# Reshaping a minibinder's interface with RimP

The starting design is a 67-residue minibinder against the ribosome maturation factor RimP from Leptonema.

Target sequence: MEFALLKDIARRALSADADLFDLHLKRVRNGYHIQIELDGLKDPSGSVSLDECERFSKAFIELLDQAIGQEGLPDDLDAENYSLEVSSAGAERELRIPAEFERFRGRPLKIRYRTDEDKIHVGHGIFDGVDGTKIRFLGFVPRAPKKGRVRAPEPFVLELDRIEKVNLYLDV

Starting design: SNRIPARVEKADVVVDGRPGLLIRLFDEDGRVFREYIFFDESPTWIKPIVIDYHNGHPFYRIIWRPR

Structure prediction before any mutation:
Amino acid sequence: MEFALLKDIARRALSADADLFDLHLKRVRNGYHIQIELDGLKDPSGSVSLDECERFSKAFIELLDQAIGQEGLPDDLDAENYSLEVSSAGAERELRIPAEFERFRGRPLKIRYRTDEDKIHVGHGIFDGVDGTKIRFLGFVPRAPKKGRVRAPEPFVLELDRIEKVNLYLDV
Amino acid sequence: SNRIPARVEKADVVVDGRPGLLIRLFDEDGRVFREYIFFDESPTWIKPIVIDYHNGHPFYRIIWRPR
């Protein structure tokens, strides 16, 4: 389902401190469910305050209700048959690479990449910089609460075109 | 995540002048990993506010039911 009008409405509801991370519209038994994730641009973790989630929600609802009936929305969508979920992007959100590496410097990352043998590997690291087409990472060992000690693994480098996916890594 | 809490606490709270019920979920280390806020005088279109904690940082979620 095309979401261009719905995304435009969400963007108009944003403050300067947030960005639209993701938007989903789902058909449900008695109407629709709209799920919106916000990216908190001033928060190191990407979190969005409760006040902003509530303000955004109210602004979005008002703008959506005004747009009901327009082309680009379902014909049977109305003010009384949708639910709305507004949240921060998840703690393990996917990074848009390479653009977001710098923003999340120092944060543990989970990196999915292809080796020289064209096999998929998953590594863990911390962004350390860019050298041409190469991305440098500090090593990172996921926490093991009962192992007694942690040692830092060696730094590593990956070609950007070999990196398939990067997520924030929640090391709990 | 549908994590099983080691401990659950309930408390009456006031958030920005709005009275309600707070439910806190603790992990095995005694850290809060999720809270729910149920406001006493909430419009029927708001479900509880959900607060997920990751490394001590809150991540808020608000659900608005059909009016």

All structures, and all judgments of whether a swap helps or harms binding, are computed rather than measured.

The binder's fifth strand pairs with a target strand, through backbone hydrogen bonds from Tyr60, Ile62 and Trp64 to the target's Ser88, Val86 and Leu84. Their side chains rest against the target helix that includes Leu50 and Ile61. Binder Phe59 and His54 lie by target Ala91, and binder Arg18 forms a salt bridge with target Glu54. This design is the first baseline, and each step builds on the best design so far.

## Step 1: D16G, K47M, Y60P, P66R

The predicted grip of this variant on the target tightens, and it becomes the baseline. Pro60 keeps the backbone bond to target Ser88 and the contacts with Ser49 and Leu50, while adding Val48 and Cys53, nonpolar neighbours that plausibly suit its compact ring.

In the loops, Arg66 forms a salt bridge with target Asp65 and hydrogen bonds to the backbone of Ala79 and Tyr82. Gly16 removes a negative charge near target Asp51, and Met47 makes no lasting contact. No single swap can take the credit.

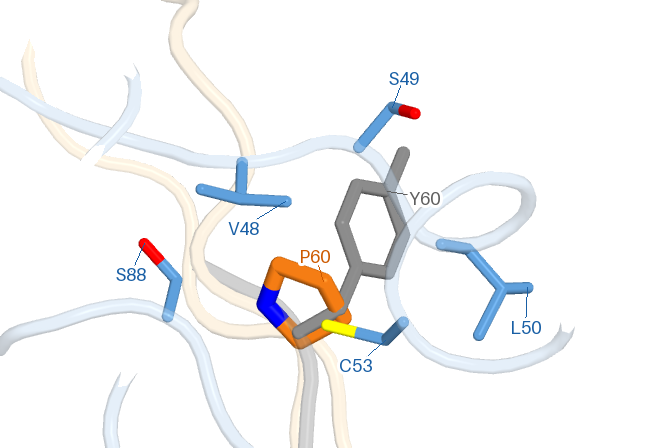
Y60P with the old side chain in gray, the new in orange, and target Val48, Ser49, Leu50, Cys53 and Ser88 in blue. Dashes in these pictures mark polar contacts in a single prediction; the text goes by what most predictions agree on, which may be fewer bonds.

## Step 2: F59N, I62K

Binding after F59N and I62K is predicted to be far weaker, so the baseline stays. The variant cannot be placed reliably. In the baseline, Phe59 covers target Gly90 and Ala91, and Ile62 lies against target Leu50 and Cys53. Polar replacements probably suit these largely nonpolar patches poorly.

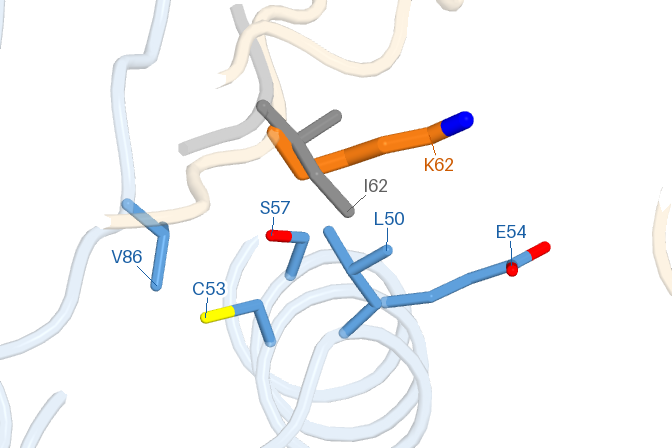
I62K with target Leu50, Cys53, Glu54, Ser57 and Val86.

## Step 3: H54Y

The H54Y variant is computed to bind more strongly than the baseline, and the swap is kept. On the fourth strand, Tyr54 meets target Ala91 and Leu170 just as histidine does. Its larger ring may cover this hydrophobic surface more fully.

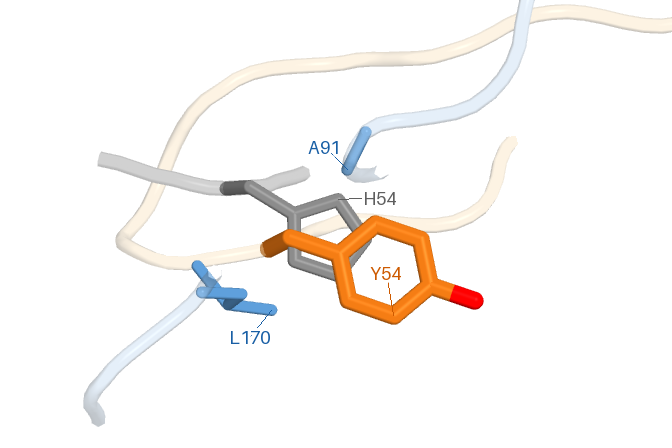
H54Y beside target Ala91 and Leu170.

## Step 4: D52E, R65L

This variant shows better predicted binding, and both swaps carry forward. Binder position 52, on the fourth strand, has no stable target partner before or after, and loop position 65 still only grazes target Ser83. Binder Trp64 loses contact with target Glu54, and Arg66 loses its salt bridge to target Asp65. The contacts do not explain the gain.

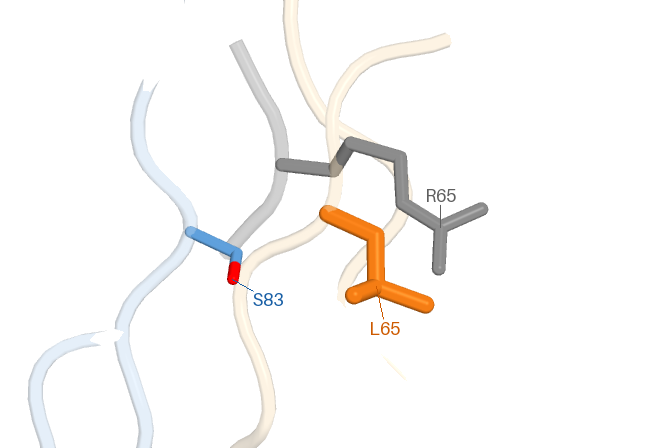
R65L beside target Ser83.

## Step 5: Y54L, R66V

Together, Y54L and R66V seem to diminish modelled affinity greatly, and neither is kept. No dependable binding arrangement emerges. Leucine removes the ring lying against target Ala91, Leu170 and Val172, while valine's side chain cannot donate hydrogen bonds to the target backbone at Ala79 or Tyr82. Either loss could matter.

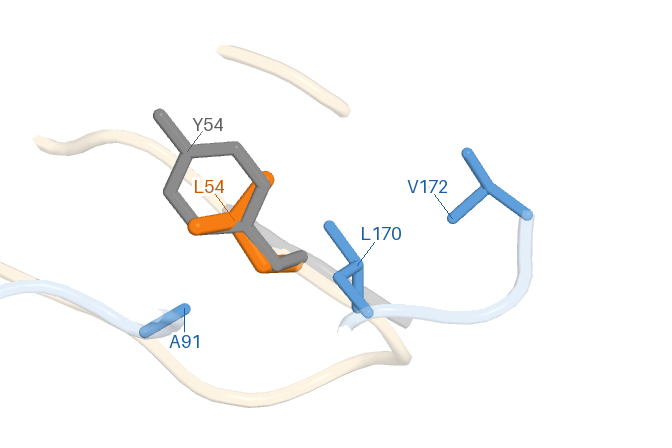
Y54L with target Ala91, Leu170 and Val172.

## Step 6: R3E, K10E, S42N, P60R

The computed grip of this variant loosens sharply, leaving its placement uncertain and the baseline unchanged. Binder Arg3, Lys10 and Ser42 have no lasting target contacts, so suspicion falls on position 60, where a long, charged side chain replaces the ring beside target Val48 and Cys53.

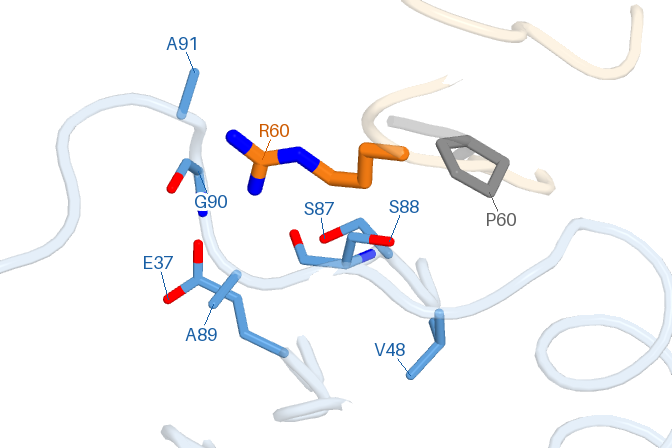
P60R laid onto the earlier design's pose, with target Glu37, Val48 and Ser87 through Ala91.

## Step 7: G20A, T44I, F59H, P60R

Binding after these swaps is expected to be much weaker, and none is retained. The complex cannot be modelled with confidence. Binder Gly20 and Thr44 do not engage the target, whereas Phe59 and Pro60 together cover its loop around Ser47 and Val48. Making both more polar probably disrupts that fit.

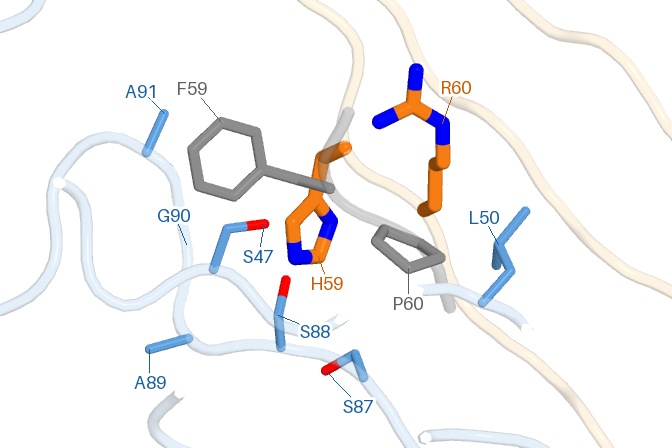
P60R and F59H with target Ser47, Leu50 and Ser87 through Ala91.

## Step 8: H57N, R61W

This variant is predicted to bind far less strongly than the baseline and is set aside. On the fifth strand, Asn57 turns a glancing contact with target Ser45 into a hydrogen bond. Trp61 still touches target Glu85 and Ser87 but lacks arginine's salt bridge to Glu85. Binder Trp45 also loses target Ile61 and Tyr82, so the cost may extend beyond the swapped sites.

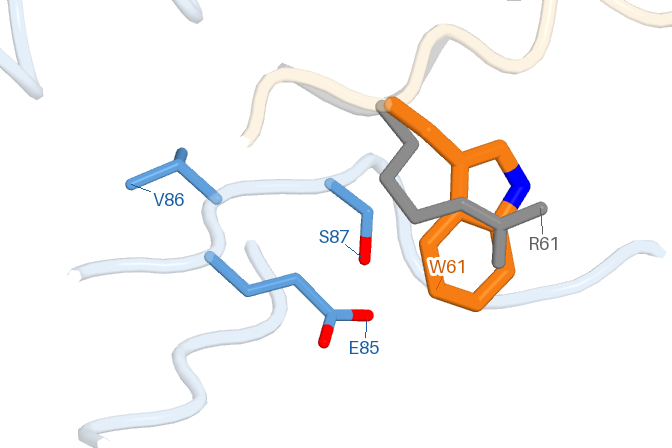
R61W with target Glu85, Val86 and Ser87.

## Step 9: P60A, R61Y

The variant shows much poorer predicted binding, with no trustworthy placement, and the baseline holds. Alanine offers target Val48 and Cys53 less surface than proline and frees the backbone, while tyrosine removes the positive charge beside target Glu85. Their effects cannot be separated here.

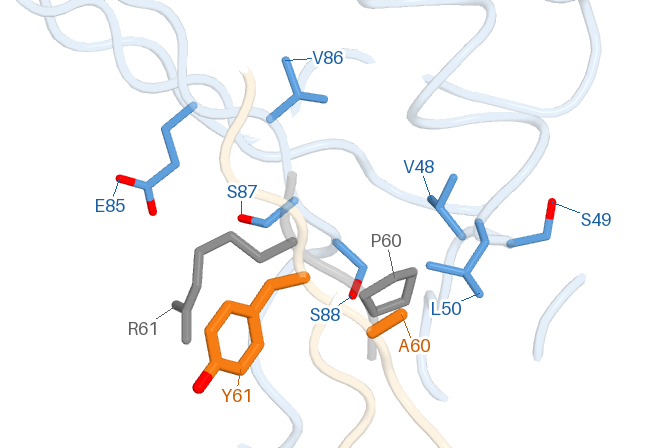
P60A and R61Y with target Val48 through Leu50 and Glu85 through Ser88.

## Step 10: G20A, E28K, I63N

These swaps seem to enhance computed affinity, and all enter the baseline. On the fifth strand, Ile63 only brushes target Leu84 and Glu85, whereas Asn63 settles against Glu85, although binder Arg61 loses its salt bridge there. An amide may suit this charged neighbour better than a hydrocarbon. Ala20 and Lys28 make no steady contact but could contribute indirectly.

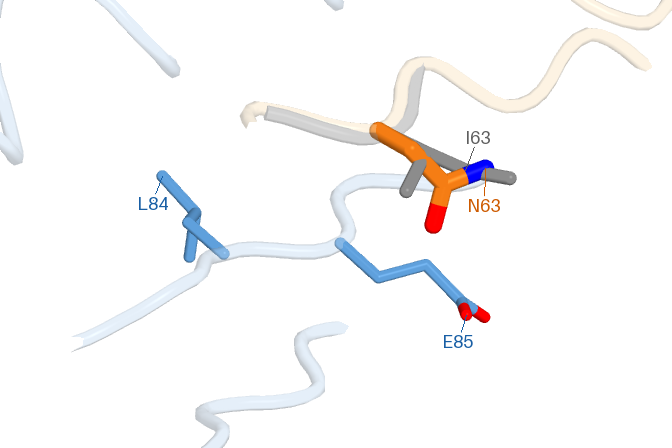
I63N beside target Leu84 and Glu85.

## Step 11: P60Y, N63I

The modelled grip loosens greatly with this return to two starting residues, so the baseline stands. Tyr60 keeps the backbone bond to target Ser88 but gives up Val48 and Cys53, and Ile63 merely skims target Glu85. Strand pairing at position 60 survives, which suggests that side-chain fit matters too.

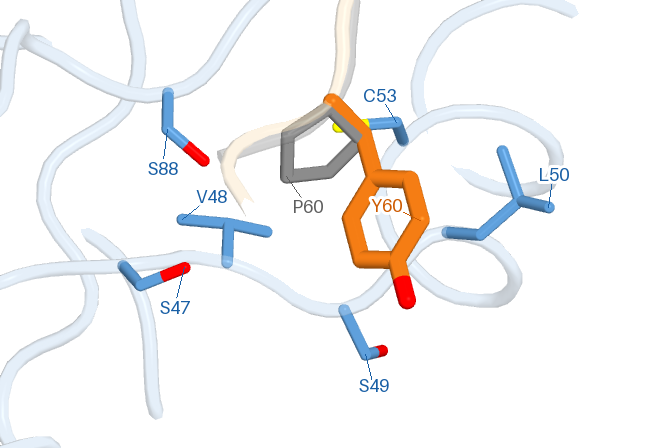
P60Y with target Ser47 through Leu50, Cys53 and Ser88.

## Step 12: R18K, I62L

Predicted binding after R18K and I62L is far weaker, and both are dropped. On the second strand, Lys18 keeps the charge but loses the salt bridge to target Glu54, perhaps through its shorter reach. Leu62 retains isoleucine's partners, target Leu50, Cys53, Glu54 and Val86, though its different branching may also carry a cost.

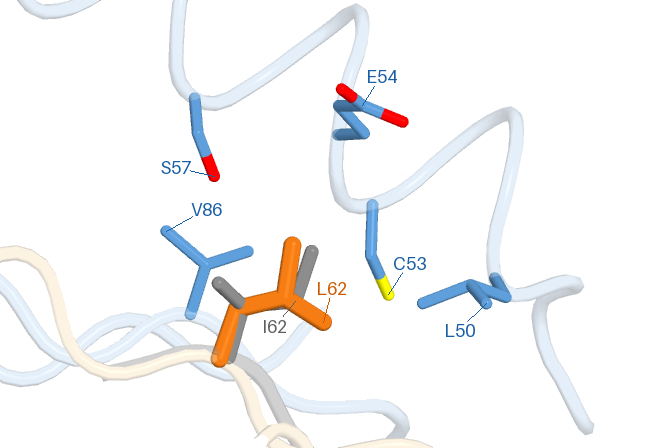
I62L with target Leu50, Cys53, Glu54, Ser57 and Val86.

## Step 13: F59L, I62L

This variant is computed to bind much less strongly than the baseline, which remains in place. Leu59 holds target Gly90 and Ala91 but no longer reaches Ser45 and Ser47. Nearby, binder His57 and Pro58 lose their hydrogen bonds to target Asp43 and Ser47. Leu62 again keeps its partners, so the visible losses centre on position 59.

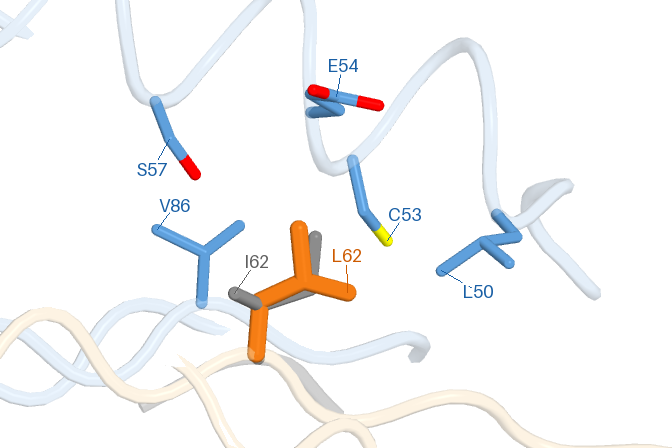
I62L among target Leu50, Cys53, Glu54, Ser57 and Val86.

## Step 14: F59Q, R61I

The variant shows far poorer modelled binding and is discarded. Its position on the target is unresolved. Glutamine removes the aromatic face between target Ser47 and Ala91, and isoleucine puts a hydrocarbon where arginine meets target Glu85 and Ser87. Both are plausible mismatches.

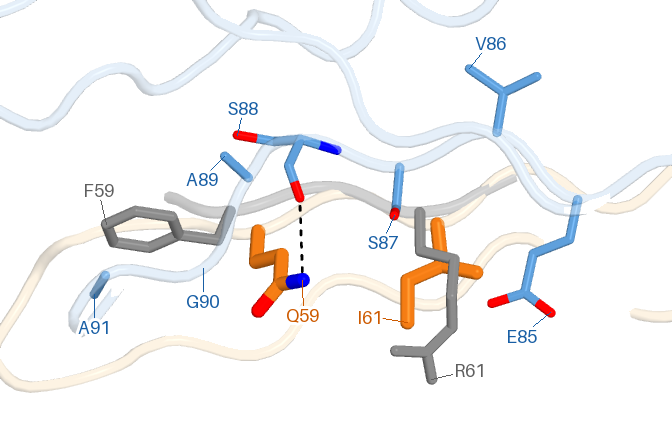
F59Q and R61I with target Glu85 through Ala91.

## Step 15: R18Q, Y54F, R61H, N63P

This set appears to cut predicted affinity steeply and is not kept. Gln18 loses the salt bridge to target Glu54, and Pro63 makes only faint contact with target Glu85 and may distort the binder's strand. Phe54 preserves the contacts with target Ala91 and Leu170, and His61 adds a hydrogen bond to Glu85. Positions 18 and 63 are the likelier causes, but neither is isolated.

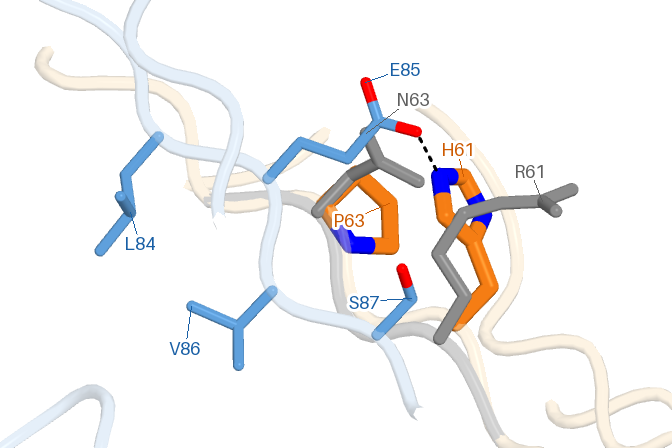
R61H and N63P with target Leu84 through Ser87.

## Step 16: P60R

The predicted grip of the P60R variant loosens drastically, and proline stays. No reliable complex is obtained, probably because arginine fits poorly where proline nestles among target Val48, Ser49, Leu50 and Cys53. This swap alone could account for the outcomes of steps 6 and 7.

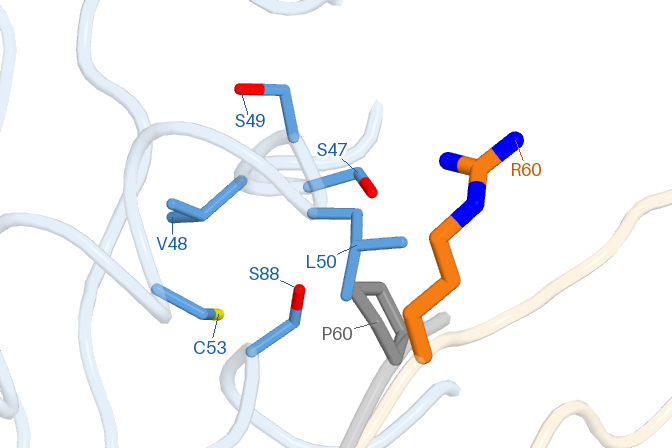
P60R with target Ser47 through Leu50, Cys53 and Ser88.

## Step 17: F59M

Binding after F59M is computed to be much weaker, so phenylalanine stays. Met59 keeps target Ser47 and Ala91 and adds Ser88, but loses Ser45 and Gly90. Elsewhere, binder Trp45 leaves target Ile61 and Tyr82, while Arg66 regains its salt bridge to target Asp65. A flexible hydrophobic chain seems a poor substitute for the flat ring.

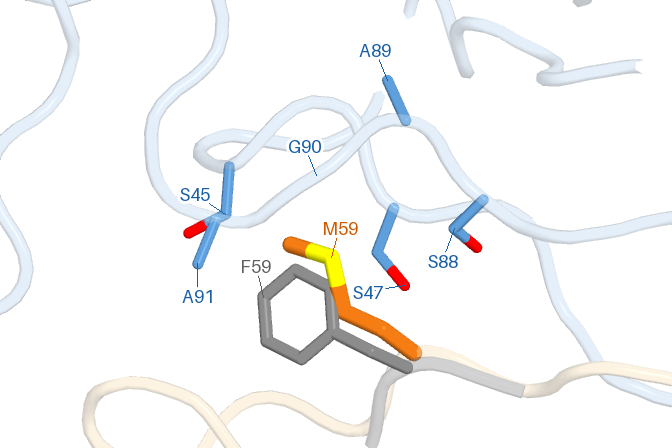
F59M with target Ser45, Ser47 and Ser88 through Ala91.

## Step 18: F59L

The F59L variant is expected to bind far less strongly than the baseline and is set aside. As in step 13, Leu59 loses target Ser45 and Ser47, and the hydrogen bonds from binder His57 and Pro58 disappear. Binder Tyr54 also loses target Ala91. Leucine is thus costly without I62L, apparently because it cannot span both target loops.

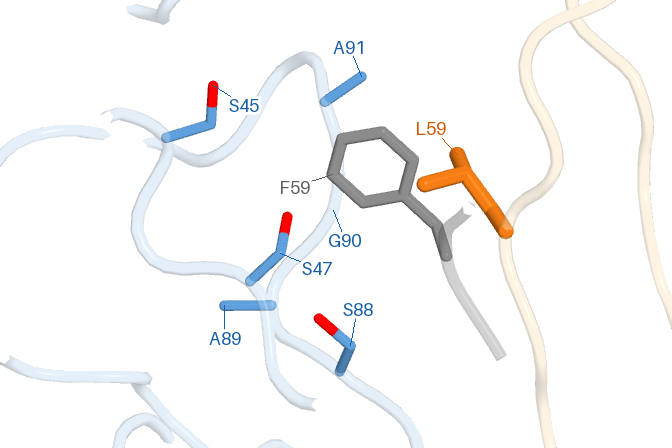
F59L with target Ser45, Ser47 and Ser88 through Ala91.

## Step 19: P60Y, N63K

This variant shows much poorer computed binding, and the baseline is unchanged. Lys63 maintains contact with target Glu85, and binder Arg61 and Arg66 regain salt bridges to target Glu85 and Asp65. Tyr60, however, again misses target Val48 and Cys53. The parallel with step 11 points to tyrosine, although position 63 changes both times.

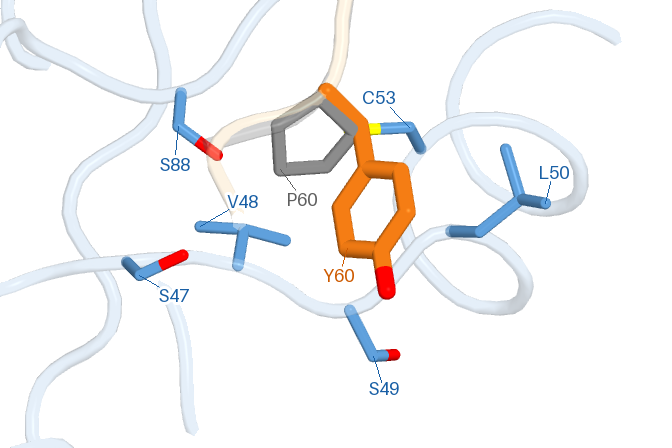
P60Y among target Ser47 through Leu50, Cys53 and Ser88.

## The resulting design and what RimP wants

The best design is the baseline from step 10, predicted to bind far better than the start. It carries D16G, G20A, E28K, K47M, D52E, H54Y, Y60P, I63N, R65L and P66R.

Final design: SNRIPARVEKADVVVGGRPALLIRLFDKDGRVFREYIFFDESPTWIMPIVIEYYNGHPFPRINWLRR

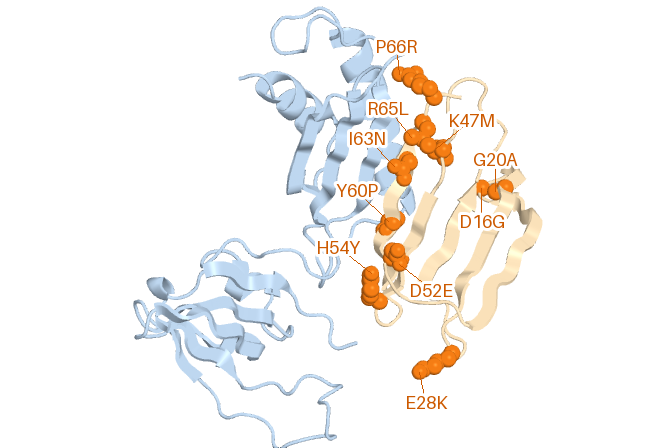
The whole final complex, with the target in pale blue, the binder in pale orange and side chains that differ from the start as orange spheres.

The predictions favor a binder strand that pairs with target Leu84, Val86 and Ser88 while laying Pro60, Ile62 and Trp64 against the neighbouring helix, though Trp64 is never varied. Single swaps give the firmest preferences: phenylalanine over leucine or methionine at 59, bridging the target loops at Ser47 and Ala91; proline over arginine at 60; and tyrosine over histidine at 54, against target Ala91 and Leu170.

Combined swaps more tentatively favor arginine at 18 for target Glu54, isoleucine at 62, arginine at 61 and asparagine at 63 beside target Glu85, and arginine at 66 for the target backbone at Ala79 and Tyr82. The predictions argue against smaller or polar side chains at 59, bulky ones at 60 and a charge at 62. They also disfavor trading the close fit at 59 and 60 for extra salt bridges elsewhere.